# Nanobody replacements against a histidine kinase/HSP90-like ATPase domain

Target sequence: MSTSSFEVEATVESLDVVQDHFARWWDGLGIDDPALRFKLETALAEIAANIVEHTRRTDREAGRRYTVDLDATGQELTAVLTDNGRPADVDLGAVTMADVHEESGRGLALAIAALDRLEHRHEHGRNVWTLVCER

Starting nanobody (VHH): EVQLVESGGGLVQPGGSLRLSCTTSTSNFSEYIMGWYRQAPGKQRELVASITPDGETNYADSMKGRFTISRDNARNTVFLEMNNLTTEDTAVYYCNAIHIGEGNNMRVYWGQGTQVTVSS

Predicted complex (target, then binder):
Amino acid sequence: MSTSSFEVEATVESLDVVQDHFARWWDGLGIDDPALRFKLETALAEIAANIVEHTRRTDREAGRRYTVDLDATGQELTAVLTDNGRPADVDLGAVTMADVHEESGRGLALAIAALDRLEHRHEHGRNVWTLVCER
Amino acid sequence: EVQLVESGGGLVQPGGSLRLSCTTSTSNFSEYIMGWYRQAPGKQRELVASITPDGETNYADSMKGRFTISRDNARNTVFLEMNNLTTEDTAVYYCNAIHIGEGNNMRVYWGQGTQVTVSS
Repeated sequence: MSTSSFEVEATVESLDVVQDHFARWWDGLGIDDPALRFKLETALAEIAANIVEHTRRTDREAGRRYTVDLDATGQELTAVLTDNGRPADVDLGAVTMADVHEESGRGLALAIAALDRLEHRHEHGRNVWTLVCER
Repeated sequence: EVQLVESGGGLVQPGGSLRLSCTTSTSNFSEYIMGWYRQAPGKQRELVASITPDGETNYADSMKGRFTISRDNARNTVFLEMNNLTTEDTAVYYCNAIHIGEGNNMRVYWGQGTQVTVSS
């Protein structure tokens, strides 16, 4: 009920699968808070798209996958995305983009603006993104 | 954990000015990308301005020329000077700190926010 865990290919086509899993998980929580849903859902979509684009640029071999773990407590909602790609690009340009209303290439900046906490680590051959919205 | 404390908000008339301050609890302040964000009622939180460890600034297009971000590394403080304020600038303003460390590890910290109200 409060958790969901799934794995998808790091492809554009699989972004809809992530959205479908999120929608089912969200509906199962029974929370009537569209603004909270929008925050986490938007950030999740942006980080998932970042993983897909990073994989495309840095790993030509097909078949890369990532796991999404969704969790809800009485205090916060958490999404953790884990892949086994090369270290994600986290650079000053990506985190300092000022106009989040432009649609081009600003996914990390949108996620930062939406979330209460955002963390990225690369450890043990994995990228781990942790996204938190406080209830 | 890094704590961020904003101050300087308040009520101001259109055309007026305010200076926001944000003080951090970290000894590593000079390593952080500092920023100001704002959230108006019913809107998403948006970046206003950011400043890198080496002083490079970036501004949302709508704030260029009216707002100035600066930092004082000796006092662990970032500032937002806001001029020519309009009612559209009414929002809660949040201080933000981003650390990008070894191995491209990233962590984002937020303050609790300070209210700015621009009203006749």

The target is a histidine kinase/HSP90-like ATPase domain-containing protein from Microbacteriaceae. The nanobody's CDR3 pairs backbone to backbone with a strand at target L118 and H120, beside a hydrophobic surface that includes target V90, L92 and I112. The framework meets target F38, A113 and L115, and CDR2 reaches target T96.

Numbering is sequential along each chain, not an antibody scheme, and residues not marked as the target's belong to the nanobody. All structures and binding outcomes here are computed, not measured.

## N104S+V108I

N104S+V108I is predicted to bind more tightly than the starting design and becomes the parent. S104 keeps the hydrogen bonds to target A88 and H120 and adds one to target D89. The larger I108 extends its packing from target I112 to target R117 and L118. Either replacement could be responsible.

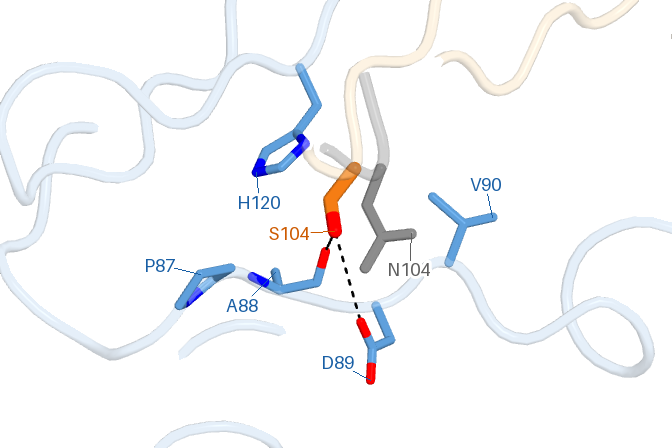
N104S near target P87, A88, D89, V90 and H120, with the old side chain gray, the new one orange and the target blue. These views use one predicted model apiece and draw its polar contacts as dashes; the text counts only contacts that most of the models share.

## S50L+I100M

This mutant is expected to be a much weaker binder. In the parent, S50 hydrogen-bonds to the backbone of target T96, and I100 rests on target V90. Leucine's side chain cannot make that bond, but no reliable complex emerges to show the cause.

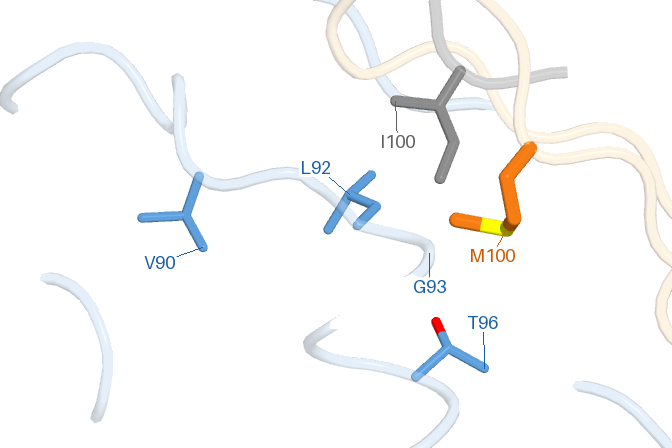
I100M beside target V90, L92, G93 and T96.

## S50L+Y59G

S50L+Y59G is predicted to bind far worse, again without a dependable structure. Y59 only grazes target A98, so suspicion falls on the shared S50L, although glycine could also loosen CDR2.

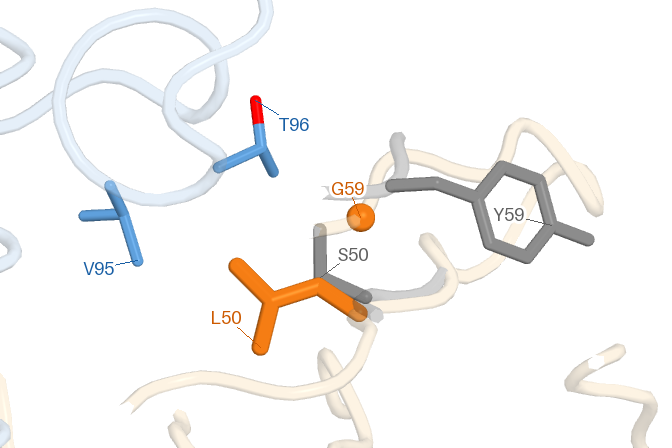
S50L+Y59G with target V95 and T96.

## S104A+I108A

The two alanines are predicted to weaken binding greatly. They remove the hydroxyl that bonds to target D89 and most of the side chain covering target I112, R117 and L118. Both losses may matter, but the mutant's placement is too uncertain to tell.

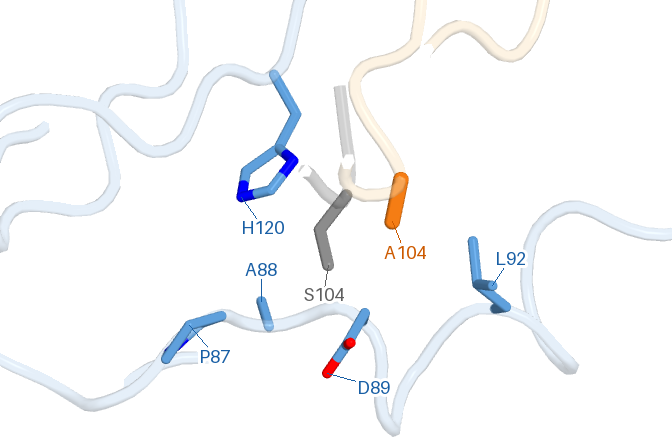
S104A near target P87, A88, D89, L92 and H120.

## N105L

N105L is predicted to bind more weakly. Leucine still lies against target R121 and also meets target E119, but loses asparagine's hydrogen bond to the backbone of target H122. Nonpolar contact with charged neighbours seems a poor exchange for that bond.

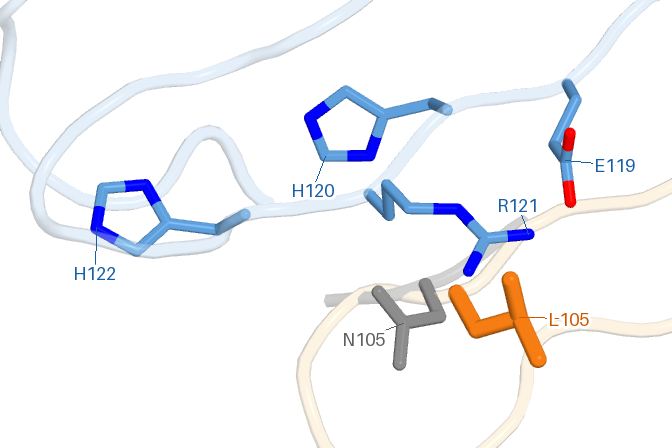
N105L along target E119, H120, R121 and H122.

## S104N+I108S

With S104N+I108S, the nanobody is predicted to bind much more weakly. It shifts on the target: the backbone at 108 pairs with target D116 instead of L118, and N104 bonds to target V90 instead of A88. Since the starting design accommodates N104, losing hydrophobic bulk at 108 is the likelier cause.

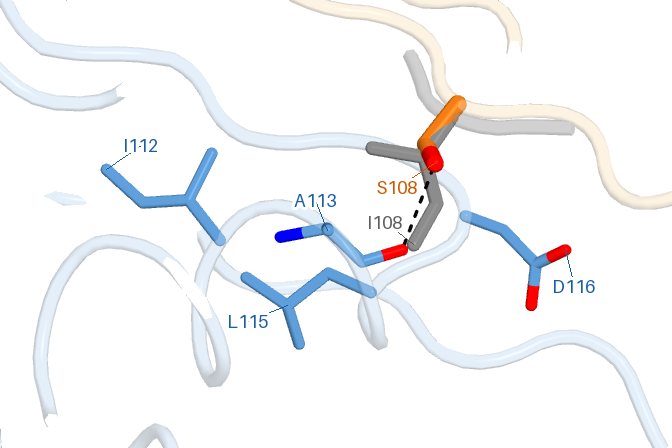
I108S near target I112, A113, L115 and D116, with the old binder laid onto the new pose.

## S50N

S50N is predicted to strengthen binding and is carried forward. Like serine, asparagine touches target T96 and hydrogen-bonds to its backbone. Elsewhere, I98 gains contact with target I112 as W110 loses it, and N58 stops packing against target T96. The longer amide may bond more comfortably, but the contacts give no clear explanation.

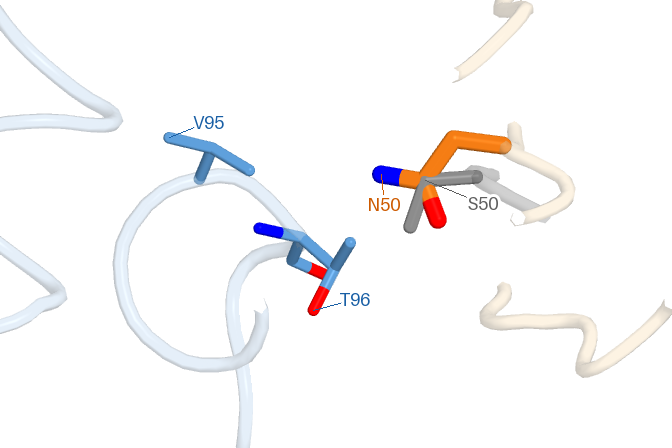
S50N beside target V95 and T96.

## G103D+I108V

G103D+I108V is predicted to bind about as well as the parent, which is retained. D103 only brushes target P87, H120 and H122. V108 gives up target R117 but still covers target I112 and L118, suggesting that valine is large enough here.

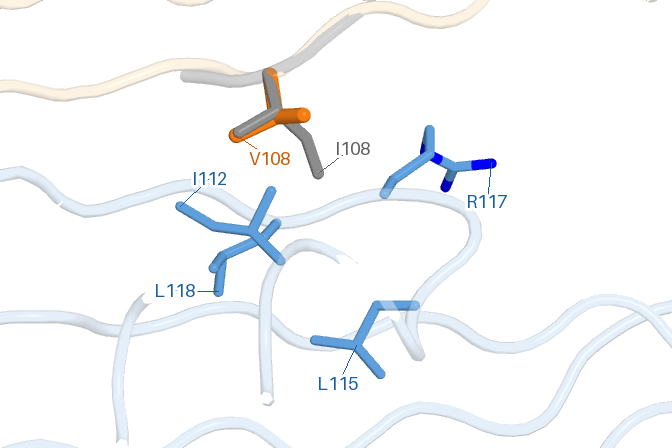
I108V against target I112, L115, R117 and L118.

## N50S+I108A

This pair is predicted to bind far worse. S50 still touches target T96, but without the hydrogen bond. A108 loses both its packing and its backbone pairing with target L118. Both replacements probably contribute, since serine is already the less favored residue at 50.

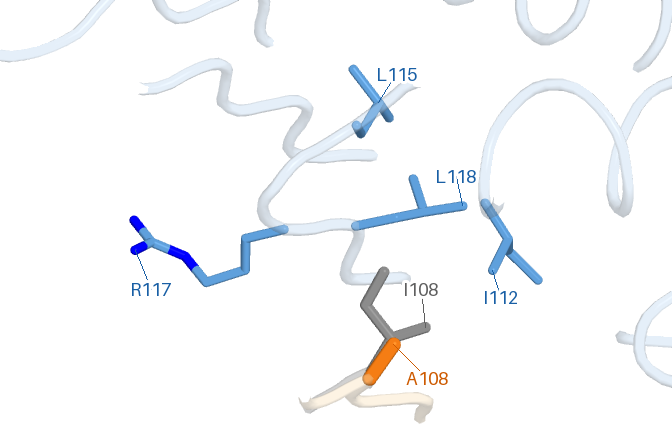
I108A near target I112, L115, R117 and L118.

## G103E+S104N

G103E+S104N is expected to be a stronger binder and becomes the parent. Where glycine hardly reaches target H122, glutamate hydrogen-bonds to it and leans on target P87. N104 trades the bond to target D89 for packing against target V90. Glutamate's extra length may supply the reach aspartate lacks, though neither replacement is tested alone.

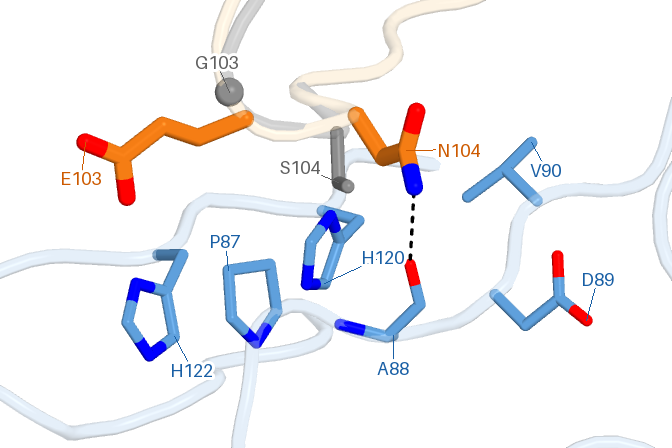
G103E+S104N with target P87, A88, D89, V90, H120 and H122.

## Y59R+I108F

Y59R+I108F is predicted to weaken binding sharply. R59 finds no lasting partner. F108 spreads onto target L115 and D116, while framework R45 loses its bonds to the backbone of target A113 and L115. The ring may wedge the framework away, so touching more residues need not mean fitting better.

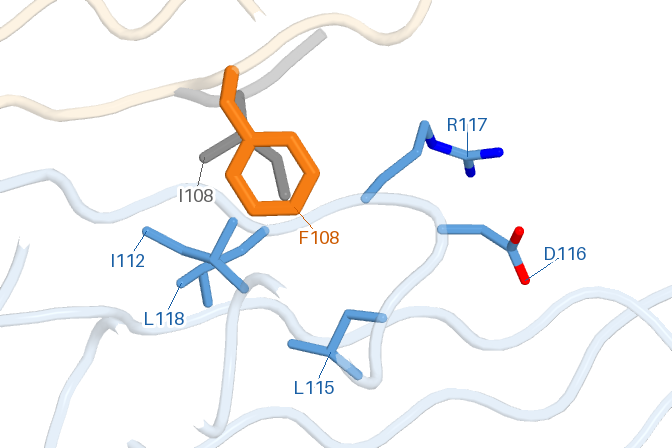
I108F against target I112, L115, D116, R117 and L118.

## Y59T+I100F

This mutant is predicted to bind worse. T59, like tyrosine, only skims target A98. F100 keeps target V90 but exchanges target V95 for L92, and E103 no longer packs against target P87. The bulky ring may be displacing the CDR3 tip, though Y59T could contribute.

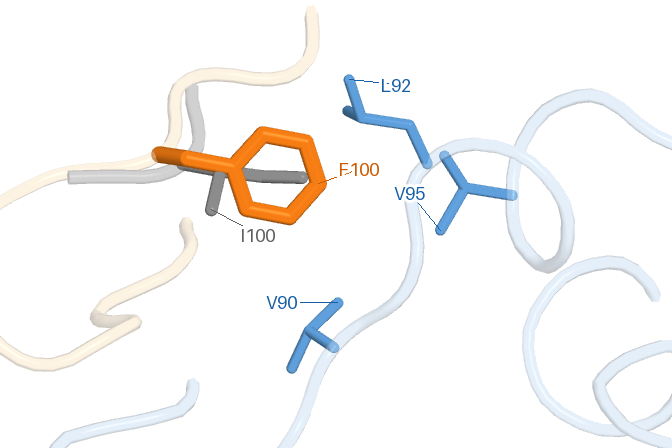
I100F among target V90, L92 and V95.

## I100V+R107N

I100V+R107N is expected to be a weaker binder. The shorter V100 retains target V90 but not V95, and N107 gives up the salt bridge to target E119. Either loss could account for the result.

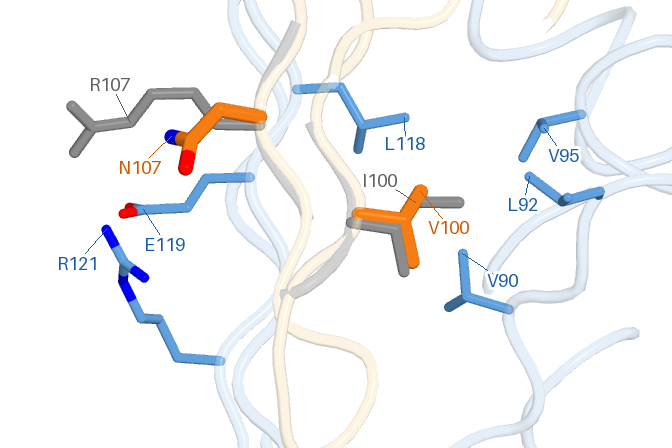
I100V+R107N with target V90, L92, V95, L118, E119 and R121.

## I108A

On its own, I108A is predicted to bind much more weakly. Its packing against target I112, R117 and L118 disappears, and the nanobody slides so that A108 pairs with target D116. Y37 and R45 lose their contacts with target A113. The similar shift with S108 suggests that a hydrophobic side chain here holds the strands in register.

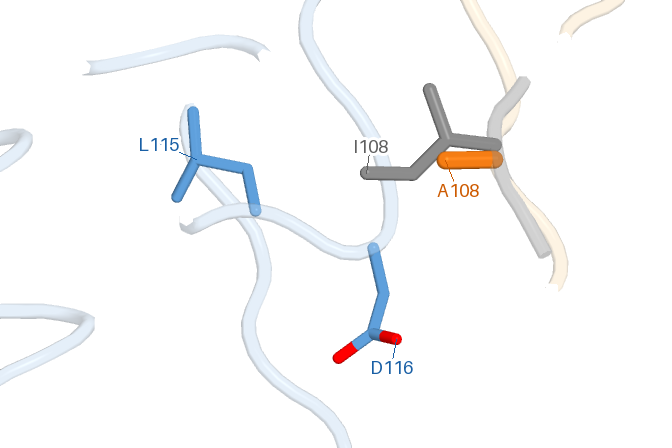
I108A near target L115 and D116, with the old binder laid onto the new pose.

## I108Y

Tyrosine at 108 is predicted to weaken binding. It keeps isoleucine's packing partners and hydrogen-bonds to the backbone of target I112, L115 and L118, but the backbone-to-backbone pairing with target L118 is lost. The ring may be too large to let the strands sit together.

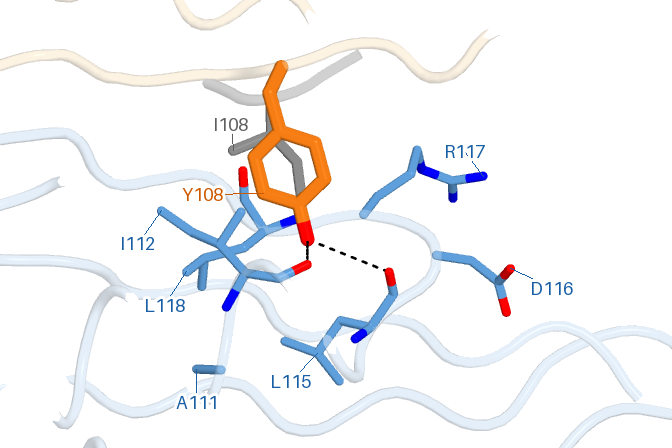
I108Y among target A111, I112, L115, D116, R117 and L118.

## R107D

R107D is predicted to bind worse. Arginine forms a salt bridge with target E119 while sitting near the like charge of target R121. Aspartate reverses this, bridging to target R121 and facing repulsion from target E119. The longer arginine may be better able to reach its partner while avoiding the like charge.

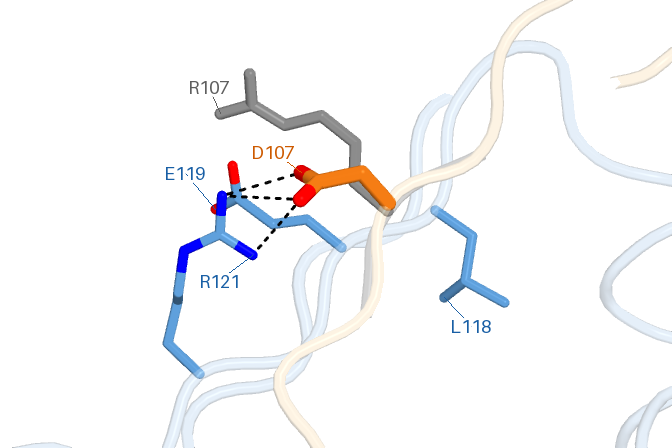
R107D beside target L118, E119 and R121.

## N105S+M106H

N105S+M106H is expected to be a far weaker binder, and no trustworthy bound arrangement is found. In the parent, N105 bonds to the backbone of target H122, and M106 lies against target V90 and L118. A rigid, polar histidine may suit that hydrophobic spot poorly, but its effect cannot be separated from serine's.

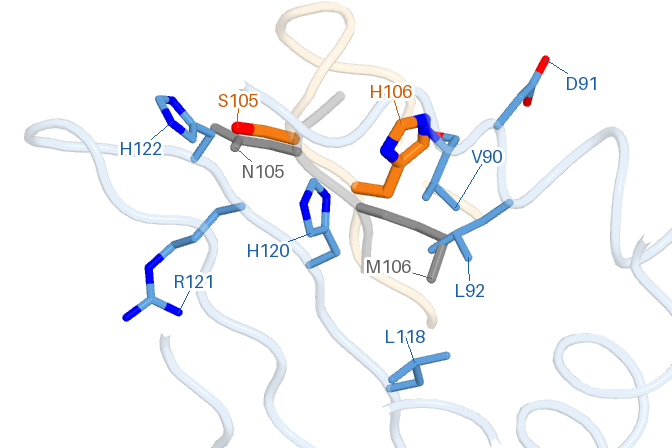
N105S+M106H with target V90, D91, L92, L118, H120, R121 and H122.

## Final design: S50N+G103E+V108I

The best design is the parent established by G103E+S104N, which returns position 104 to its original asparagine. It is predicted to bind much more tightly than the starting nanobody, with a confidently modelled interface.

Final sequence: EVQLVESGGGLVQPGGSLRLSCTTSTSNFSEYIMGWYRQAPGKQRELVANITPDGETNYADSMKGRFTISRDNARNTVFLEMNNLTTEDTAVYYCNAIHIGEENNMRIYWGQGTQVTVSS

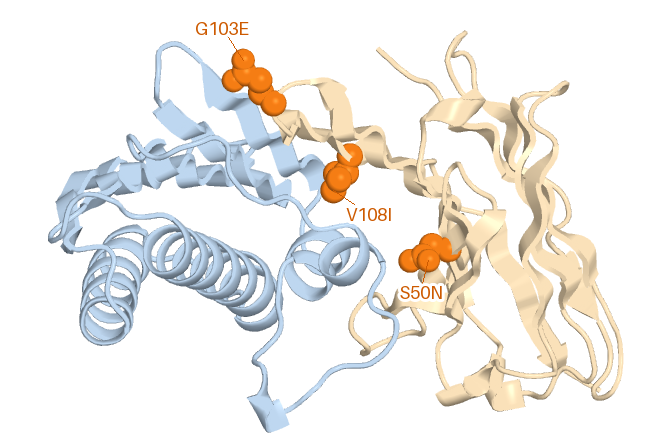
The final complex, with the target pale blue, the nanobody pale orange and side chains that differ from the start as orange spheres.

## What this target wants

The predictions favor a CDR3 whose backbone pairs with target H120 and L118 through positions 106 and 108. Position 108 needs a medium, branched hydrophobic side chain: isoleucine, or apparently valine. I100 and M106 cover the hydrophobic surface around target V90 and appear worth keeping, though they are only ever replaced alongside other residues.

Around this core, the predictions favor polar side chains that reach a partner: N50 for the backbone of target T96, N105 and probably E103 for target H122, and R107 for target E119. Both asparagine and serine at 104 occur in improved designs.

The predictions argue against small or aromatic residues at 108, aspartate at 107, and leucine in place of the hydrogen-bonding side chain at 105 and probably at 50. Extra contacts are unlikely to help if they cost the strand pairing or the framework's hold on target A113 and L115.